# A helical minibinder against a TIGR01244 family sulfur transferase

This site posed two chemical problems at once: a greasy, methionine-rich surface to be covered, and neighbouring loops whose backbone groups and charged side chains needed polar partners. The target was a TIGR01244 family sulfur transferase from Kordiimonadales, and the binder a 71-residue miniprotein that faced it with two helices. Every gain, loss and tie described here was estimated by computation rather than measured, as was every structure.

Target sequence: MTDFRQVTDLISVAPQISEEDIDRAAADGVKLIICNRPDGEEAGQPPLAELKAHAAAKGIPLVLIPIASGQFTLDAVQQMAASLKEADGEKVLAYCRSGTRSCVLWAMAEAYTKGLSTDELIERGAVAGYDLAPMAAMFENLRAMEA

Starting binder: SEAEERRIKEARLAELRRILAEASEKLAAYEKELEEGGGNLNKAQSRKLFIHKWNFLTSQIEVKEAEQALQ

Predicted starting complex, target first:
């Protein structure tokens, strides 16, 4: 049973999820699932199409914003920010292999949209089990960018 | 199995170390290009440098995480 790691009242991050985990997310009131893991990244990884179909059967869109390791892009940050805005205060579950890329991308999107301070991003990451303190300068640079 | 799980983790760490080396090389190459151009950066150059830096940093973090998973 995959651990859903709450980052804020509205978003949790997780390692790779299963269809059973999607059932739990639905029961928890999740309205959007974001996959940050490229399909086929690892042998035995659940196919994205099957997870997407299962989520759709529960009325939950599952969208792909893939982050290959070492390949964070401003476009992915912008897509993440747009997806969180479209969720409009509804609960979101984002996942990748370990949850790390999802947590980092969430924090980058929040910094880019000036939604949370750098100290708050680090604090929320730590509660979820992720050490984002080394990224403080990255968050400040994103915050200084003009959209 | 436990042995298969460890082999999967080791393969992941090896791939992440390759990615980190590539990110390091890309950052160093871009820094050299900017130095050769006089060192004053326009907005597009600053964003490109920043993206190289965040990919180097996030690659380091993923390597550290993968190393800890094998301890």
């Amino acid at each position: 049973m995959t651990d859903f790691r709450q980052v804020t009242d509205l978003i949790s991050v997780a390692p790779q999820i299963s269809e059973e985990d999607i059932d739990r997310a639905a029961a928890d009131g999740v309205k959007l699932i974001i996959c940050n893991r490229p399909d086929g990244e690892e042998a035995g990884q659940p196919p994205l199409a099957e997870l997407k179909a299962h989520a759709a059967a529960k009325g939950i869109p599952l969208v792909l914003i893939p982050i290959a390791s070492g390949q964070f892009t401003l476009d992915a940050v912008q897509q993440m920010a747009a997806s969180l805005k479209e969720a409009d205060g509804e609960k979101v579950l984002a996942y990748c292999r370990s949850g790390t890329r999802s947590c980092v991308l969430w924090a980058m999107a929040e910094a880019y949209t000036k939604g949370l301070s750098t100290d708050e991003l680090i604090e929320r990451g730590a509660v979820a089990g992720y050490d984002l303190a080394p990224m403080a300068a990255m968050f400040e640079n994103l915050r200084a960018m003009e959209a | 199995s436990e042995a298969e799980e460890r082999r999967i983790k080791e393969a992941r760490l090896a791939e992440l170390r390759r990615i980190l080396a590539e990110a390091s090389e890309k950052l160093a190459a871009y820094e050299k290009e900017l130095e050769e151009g006089g060192g004053n950066l326009n907005k597009a150059q600053s964003r490109k440098l920043f993206i190289h830096k965040w990919n180097f940093l996030t690659s380091q973090i993923e390597v550290k995480e993968a190393e800890q998973a094998l301890q």

Each variant was built from, and compared with, the best design up to that point, called the template.

## The Ser69 loop and the hydrophobic patch

I19L, in the binder's first helix, made predicted binding far weaker. Ile19 had rested against target Ser69, and the variant could not be placed reliably. Leucine is an isomer of isoleucine, so the position of the branch may have mattered more than size.

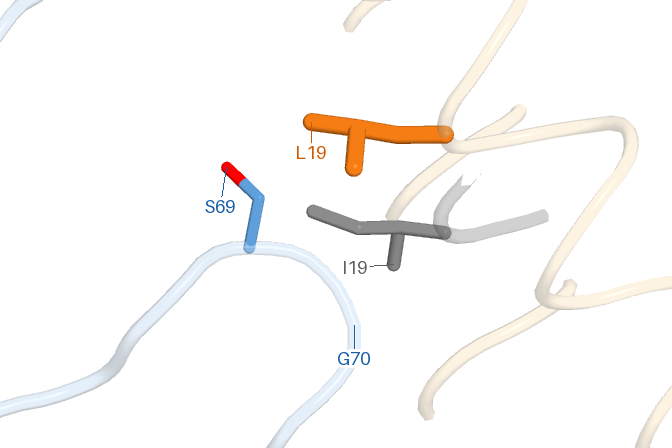
I19L near target Ser69 and Gly70, with the old side chain gray, the new one orange and target residues blue. Throughout, dashed lines are the polar contacts of just the one model drawn; some don't hold up in repeat predictions, and the text doesn't count them.

F50R, in the second helix, was also predicted to weaken binding greatly. Phe50 had covered target Met138, Asn141, Leu142 and Met145. Arginine gave no dependable model of the complex, plausibly because it brought a charge onto a mostly nonpolar patch.

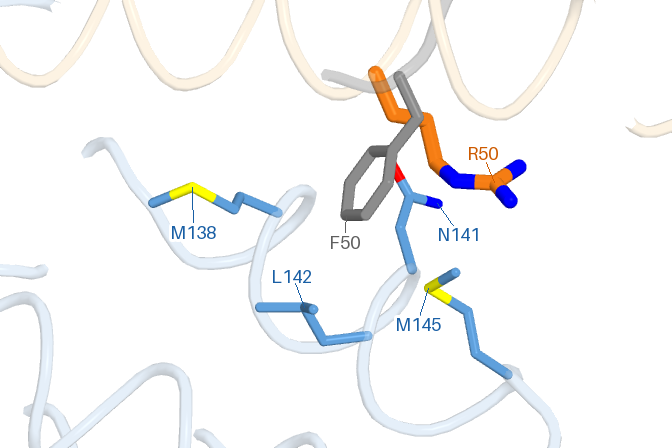
F50R beside target Met138, Asn141, Leu142 and Met145.

With N55R, predicted binding was much weaker. Asn55, on the second helix, had nestled against target Gly70, Gln71 and Phe72 and hydrogen-bonded to the Phe72 backbone. The variant's placement was uncertain; arginine was probably too long to reproduce that close fit.

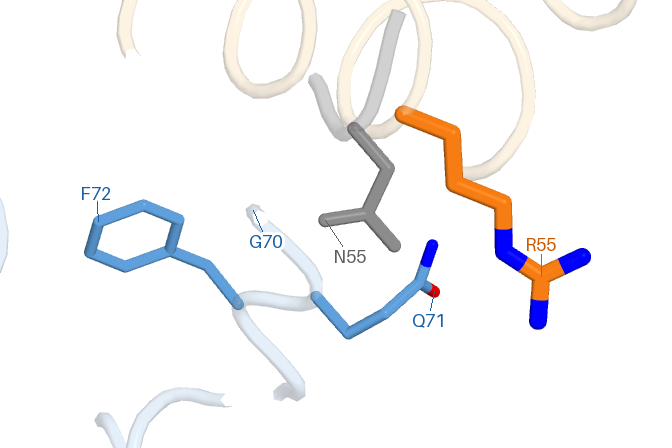
N55R with target Gly70, Gln71 and Phe72.

I19A sharply weakened predicted binding. No convincing arrangement emerged, and I suspect that a lone methyl group could not fill the space isoleucine had occupied against target Ser69.

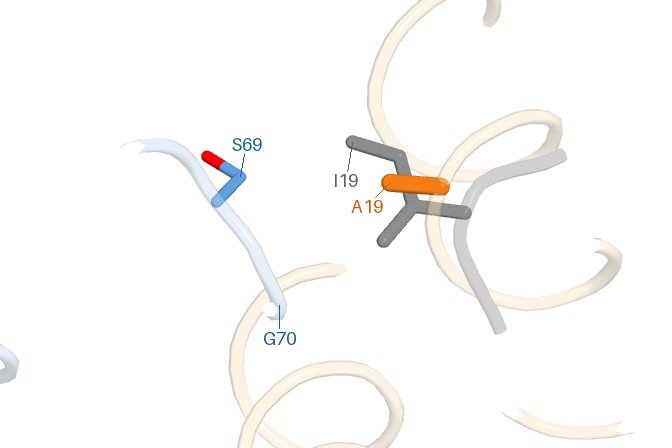
I19A next to target Ser69 and Gly70.

Together, the second-helix replacements R47H and I61H were predicted to weaken binding severely. His47 kept the contact with target Met145, but His61 lay against target Thr100 where isoleucine had met Met135. Binder Trp54 also lost target Leu74, while binder Arg12 gained target Glu42. Poorer nonpolar packing was a possible cause, though neither replacement could be blamed individually.

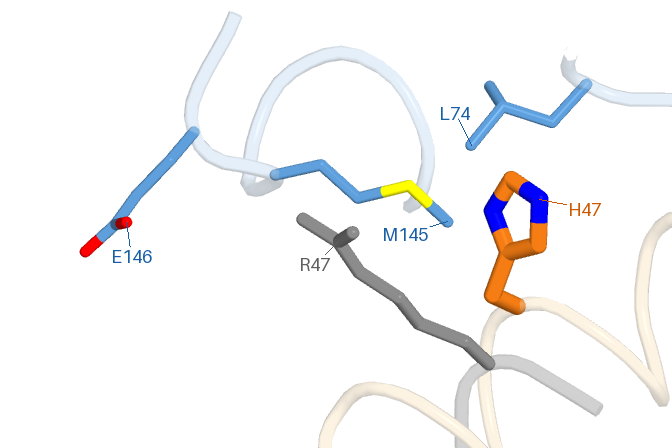
R47H near target Leu74, Met145 and Glu146.

R12H with I19R gave far weaker predicted binding. On the first helix, Arg12 had formed a salt bridge with target Glu41 and a hydrogen bond to Ser69, despite lying near the target's positive Arg97 and Arg101. Both it and Ile19 were now gone, and no trustworthy complex remained to show which loss counted.

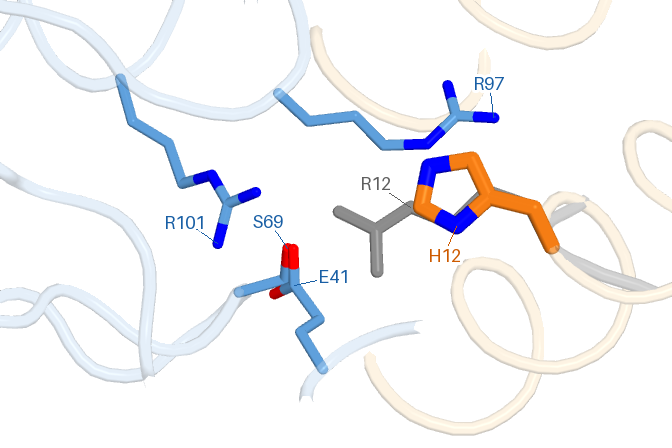
R12H, laid onto the template's pose, with target Glu41, Ser69, Arg97 and Arg101.

Predicted binding was again much weaker with F50Y and N55H. The pair added a hydroxyl at the target's hydrophobic patch and put a ring in place of the amide that had bonded to target Phe72. Either could have been disruptive, but the modelled orientation was too uncertain to tell.

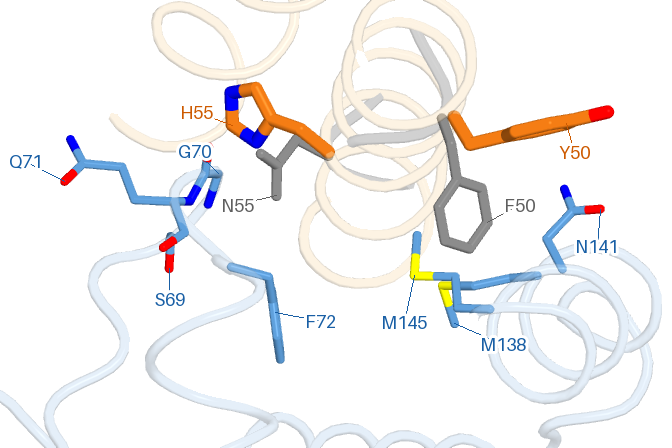
F50Y and N55H, overlaid on the template's pose, with the target's Ser69 to Phe72 loop, Met138, Asn141 and Met145.

## The rim and the surface around Phe72

L16H and I51V, one on each helix, were predicted to strengthen binding, and this variant became the template. Leu16 had grazed target Ser69, and His16 also brushed Arg97; Ile51 had skimmed target Phe72 and Leu74, and Val51 only Phe72. Elsewhere, binder Trp54 gained target Met145, while binder Arg12 lost both its salt bridge to target Glu41 and its unfavorable proximity to Arg101. These mixed changes did not clearly explain the gain or assign it to either replacement.

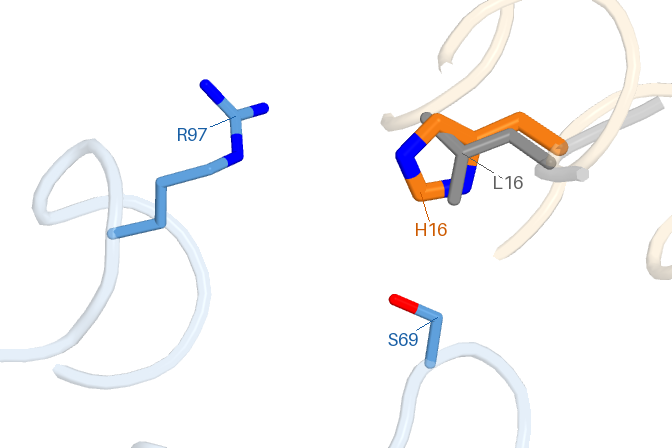
L16H beside target Ser69 and Arg97.

N55F left predicted binding far weaker, with no credible docking geometry. A phenyl ring cannot make asparagine's hydrogen bond to the target backbone, and it may also have crowded the loop.

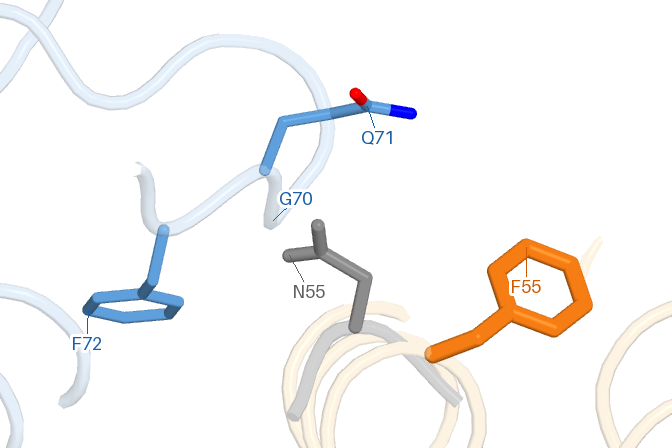
N55F against target Gly70, Gln71 and Phe72.

W54M made predicted binding stronger and was carried forward. In the template, Trp54 had reached from the second helix to target Leu74, Met108, Met138, Leu142 and Met145. Met54 instead touched target Phe72, Thr73 and Met108, while binder Phe50 picked up Leu74, Met138 and Leu142. A slim, flexible side chain apparently let these two binder positions share the patch better than the rigid indole had.

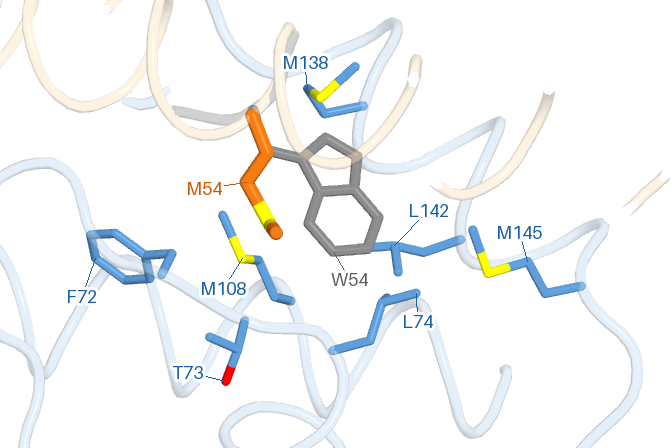
W54M among target Phe72, Thr73, Leu74, Met108, Met138, Leu142 and Met145.

## The charged edge and the adjoining loop

R12Q was predicted to weaken binding greatly. In this template, Arg12 formed a salt bridge with target Glu42 and lay against Arg97. Glutamine kept the latter contact and hydrogen-bonded to Glu42, while binder Lys53 lost target Met138. Giving up the ion pair may have contributed, but nearby repulsion from target Arg37 and Arg97 disappeared too, so the size of the drop was unexplained.

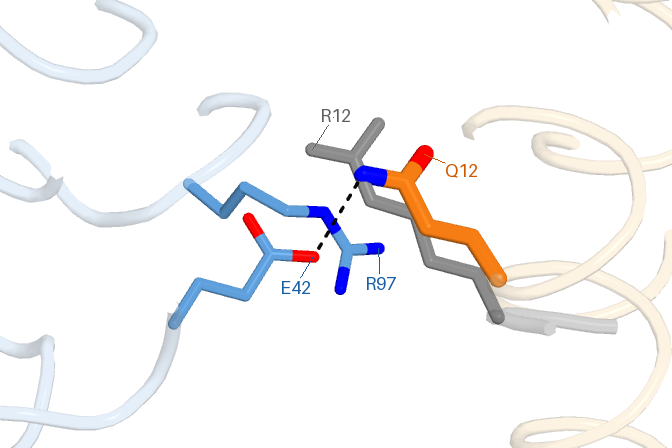
R12Q with target Glu42 and Arg97.

Combining I19T with F50I left predicted binding essentially unchanged, so the template stayed. Thr19 only skirted target Ser69 and Gly70, and Ile50 kept target Met138, Asn141 and Met145 but not Leu74 or Leu142. Threonine shares isoleucine's beta branch, which might explain why it was tolerated here, although a tie can conceal opposing effects.

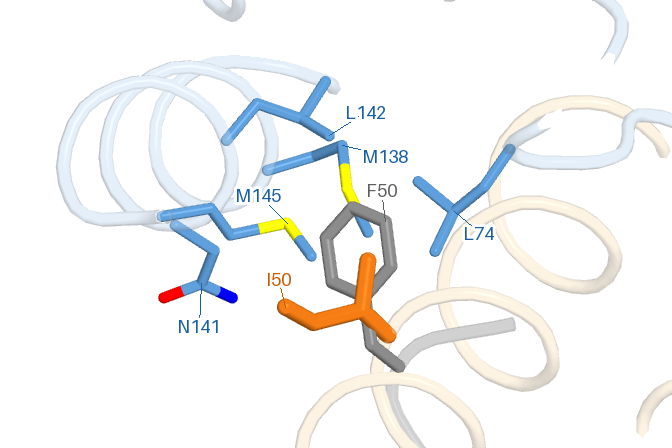
F50I near target Leu74, Met138, Asn141, Leu142 and Met145.

N55Q produced much weaker predicted binding. The template's Asn55 hydrogen-bonded to the backbone of target Gln71 and Phe72, whereas the variant had no well-defined position on the target. Glutamine offers the same amide one methylene farther out, which suggested that reach mattered as well as chemistry.

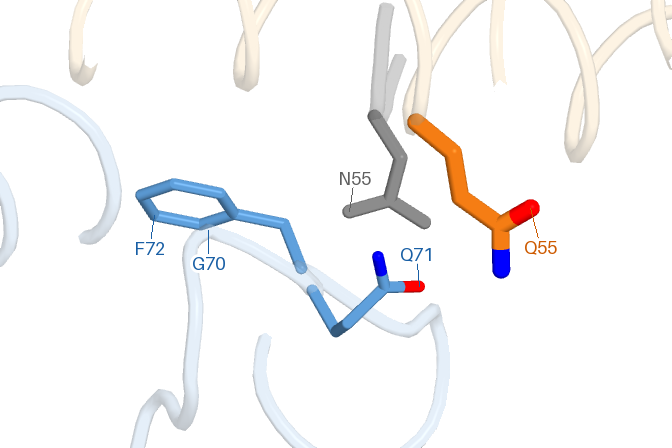
N55Q beside target Gly70, Gln71 and Phe72.

H16Y made no appreciable difference to predicted binding and was not kept. Where histidine had made only glancing contact, tyrosine leaned on target Ser69 and hydrogen-bonded to Arg97; binder Glu62 also gained a salt bridge with target Arg101. Perhaps these polar interactions merely repaid the cost of displacing water.

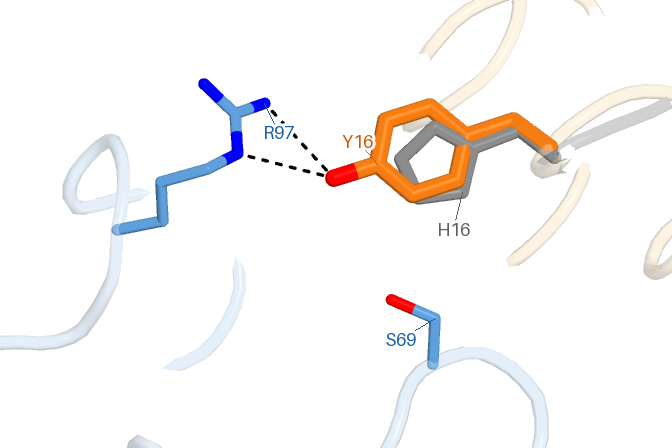
H16Y next to target Ser69 and Arg97.

With S59Q, on the second helix, predicted binding became far weaker. Ser59 had hardly reached target Gly70, and glutamine only grazed it and Ser69. However, binder Glu62 lost its hydrogen bond to target Ser69, and binder Val51 and Thr58 lost target Leu74 and Met135, respectively. Other contacts formed, so the longer side chain may have shifted how the helix sat.

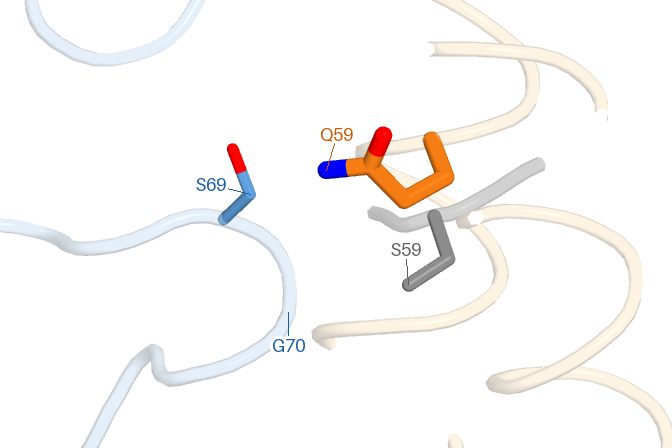
S59Q near target Ser69 and Gly70.

## The methionine-rich face and its flanks

F50I alone was predicted to strengthen binding, and it entered the template. Isoleucine gave up target Leu74 and Leu142 but held Met138, Asn141 and Met145. Binder Arg47 gained target Met145 and binder Met54 gained Met138, as though removing the ring let its neighbours settle. Since the same replacement had only tied when paired with I19T, threonine had evidently carried a cost.

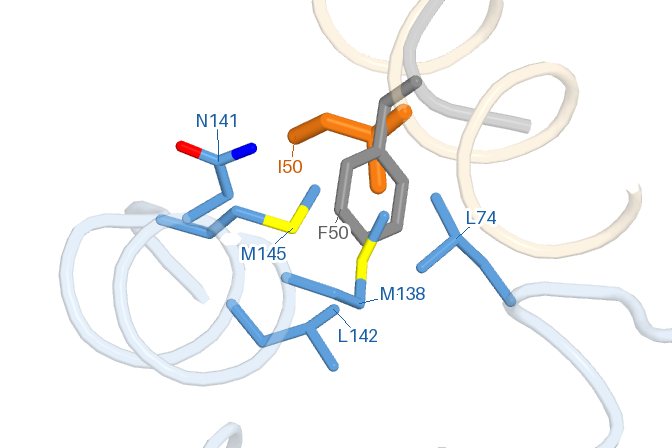
F50I with target Leu74, Met138, Asn141, Leu142 and Met145.

R12E plus V51T weakened predicted binding. Glu12 put a like charge beside target Glu42 where there had been a salt bridge, and Thr51 largely surrendered valine's contact with target Leu74. Either could have hurt. The penalty was smaller than that of R12Q on the previous template, so charge alone seemed an incomplete account of position 12.

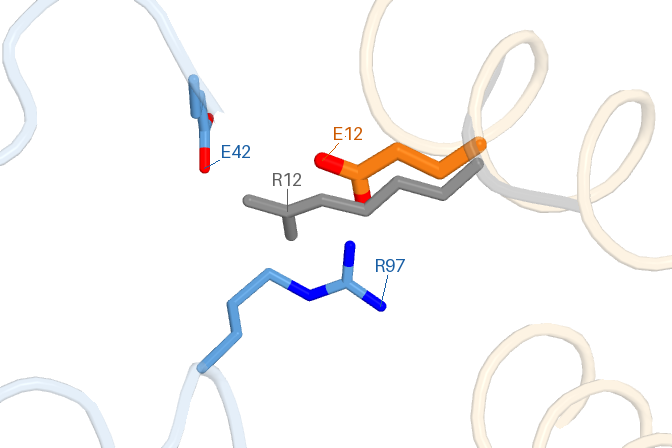
R12E beside target Glu42 and Arg97.

M54Y made predicted binding much weaker. Tyrosine retained target Met108 and Met138 but lost Phe72. Farther along the helix, binder Thr58 and Ile61 left target Met135 for Val104 and Thr100, and binder Lys64 lost its salt bridge with target Asp131. As with tryptophan, a rigid ring probably fitted less well than methionine.

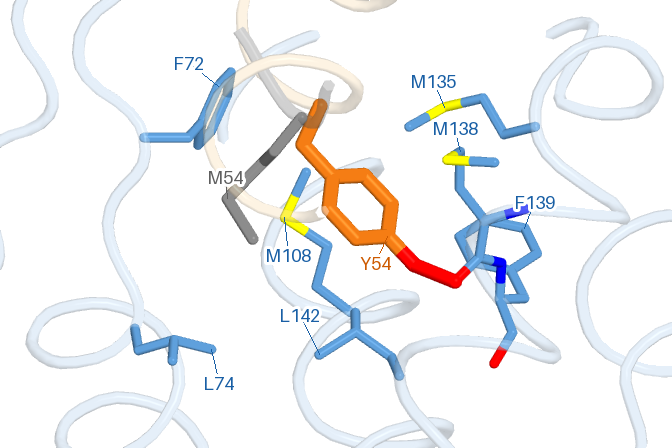
M54Y among target Phe72, Leu74, Met108, Met135, Met138, Phe139 and Leu142.

## The whole interface

The best design carried L16H, F50I, I51V and W54M. Its predicted binding was far stronger than that of the starting binder, and its interface was modelled with confidence.

Final binder: SEAEERRIKEARLAEHRRILAEASEKLAAYEKELEEGGGNLNKAQSRKLIVHKMNFLTSQIEVKEAEQALQ

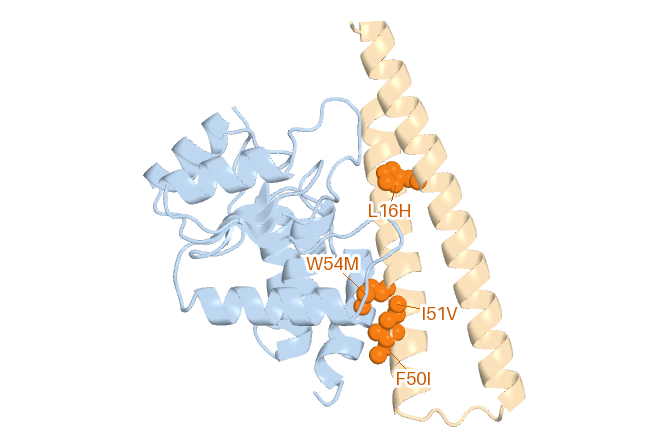
The final complex, with the target pale blue, the binder pale orange and side chains that differ from the start as orange spheres.

Over the target's hydrophobic face, the predictions favored nonpolar side chains of moderate size: isoleucine at binder position 50 and methionine at 54, both in preference to aromatic rings. Binder Arg47, Val51, Leu57, Thr58 and Ile61 completed that cover. At the target's Ser69 loop, they favored a close fit, with binder Asn55 bonding to the backbone, beta-branched Ile19 against the serine, and a small Ser59 alongside.

At the polar margin, the preferred model kept binder Arg12 paired with target Glu42. Binder Glu62, Lys64 and Glu65 met target Ser69, Asp131 and the Ser98 and Thr100 pair, respectively, though those binder positions were never varied. Binder position 16 accepted histidine or tyrosine. The predictions argued against arginine at binder position 50, tyrosine at 54, larger side chains at 55, glutamine at 12 or 59, and even seemingly conservative replacements of Ile19.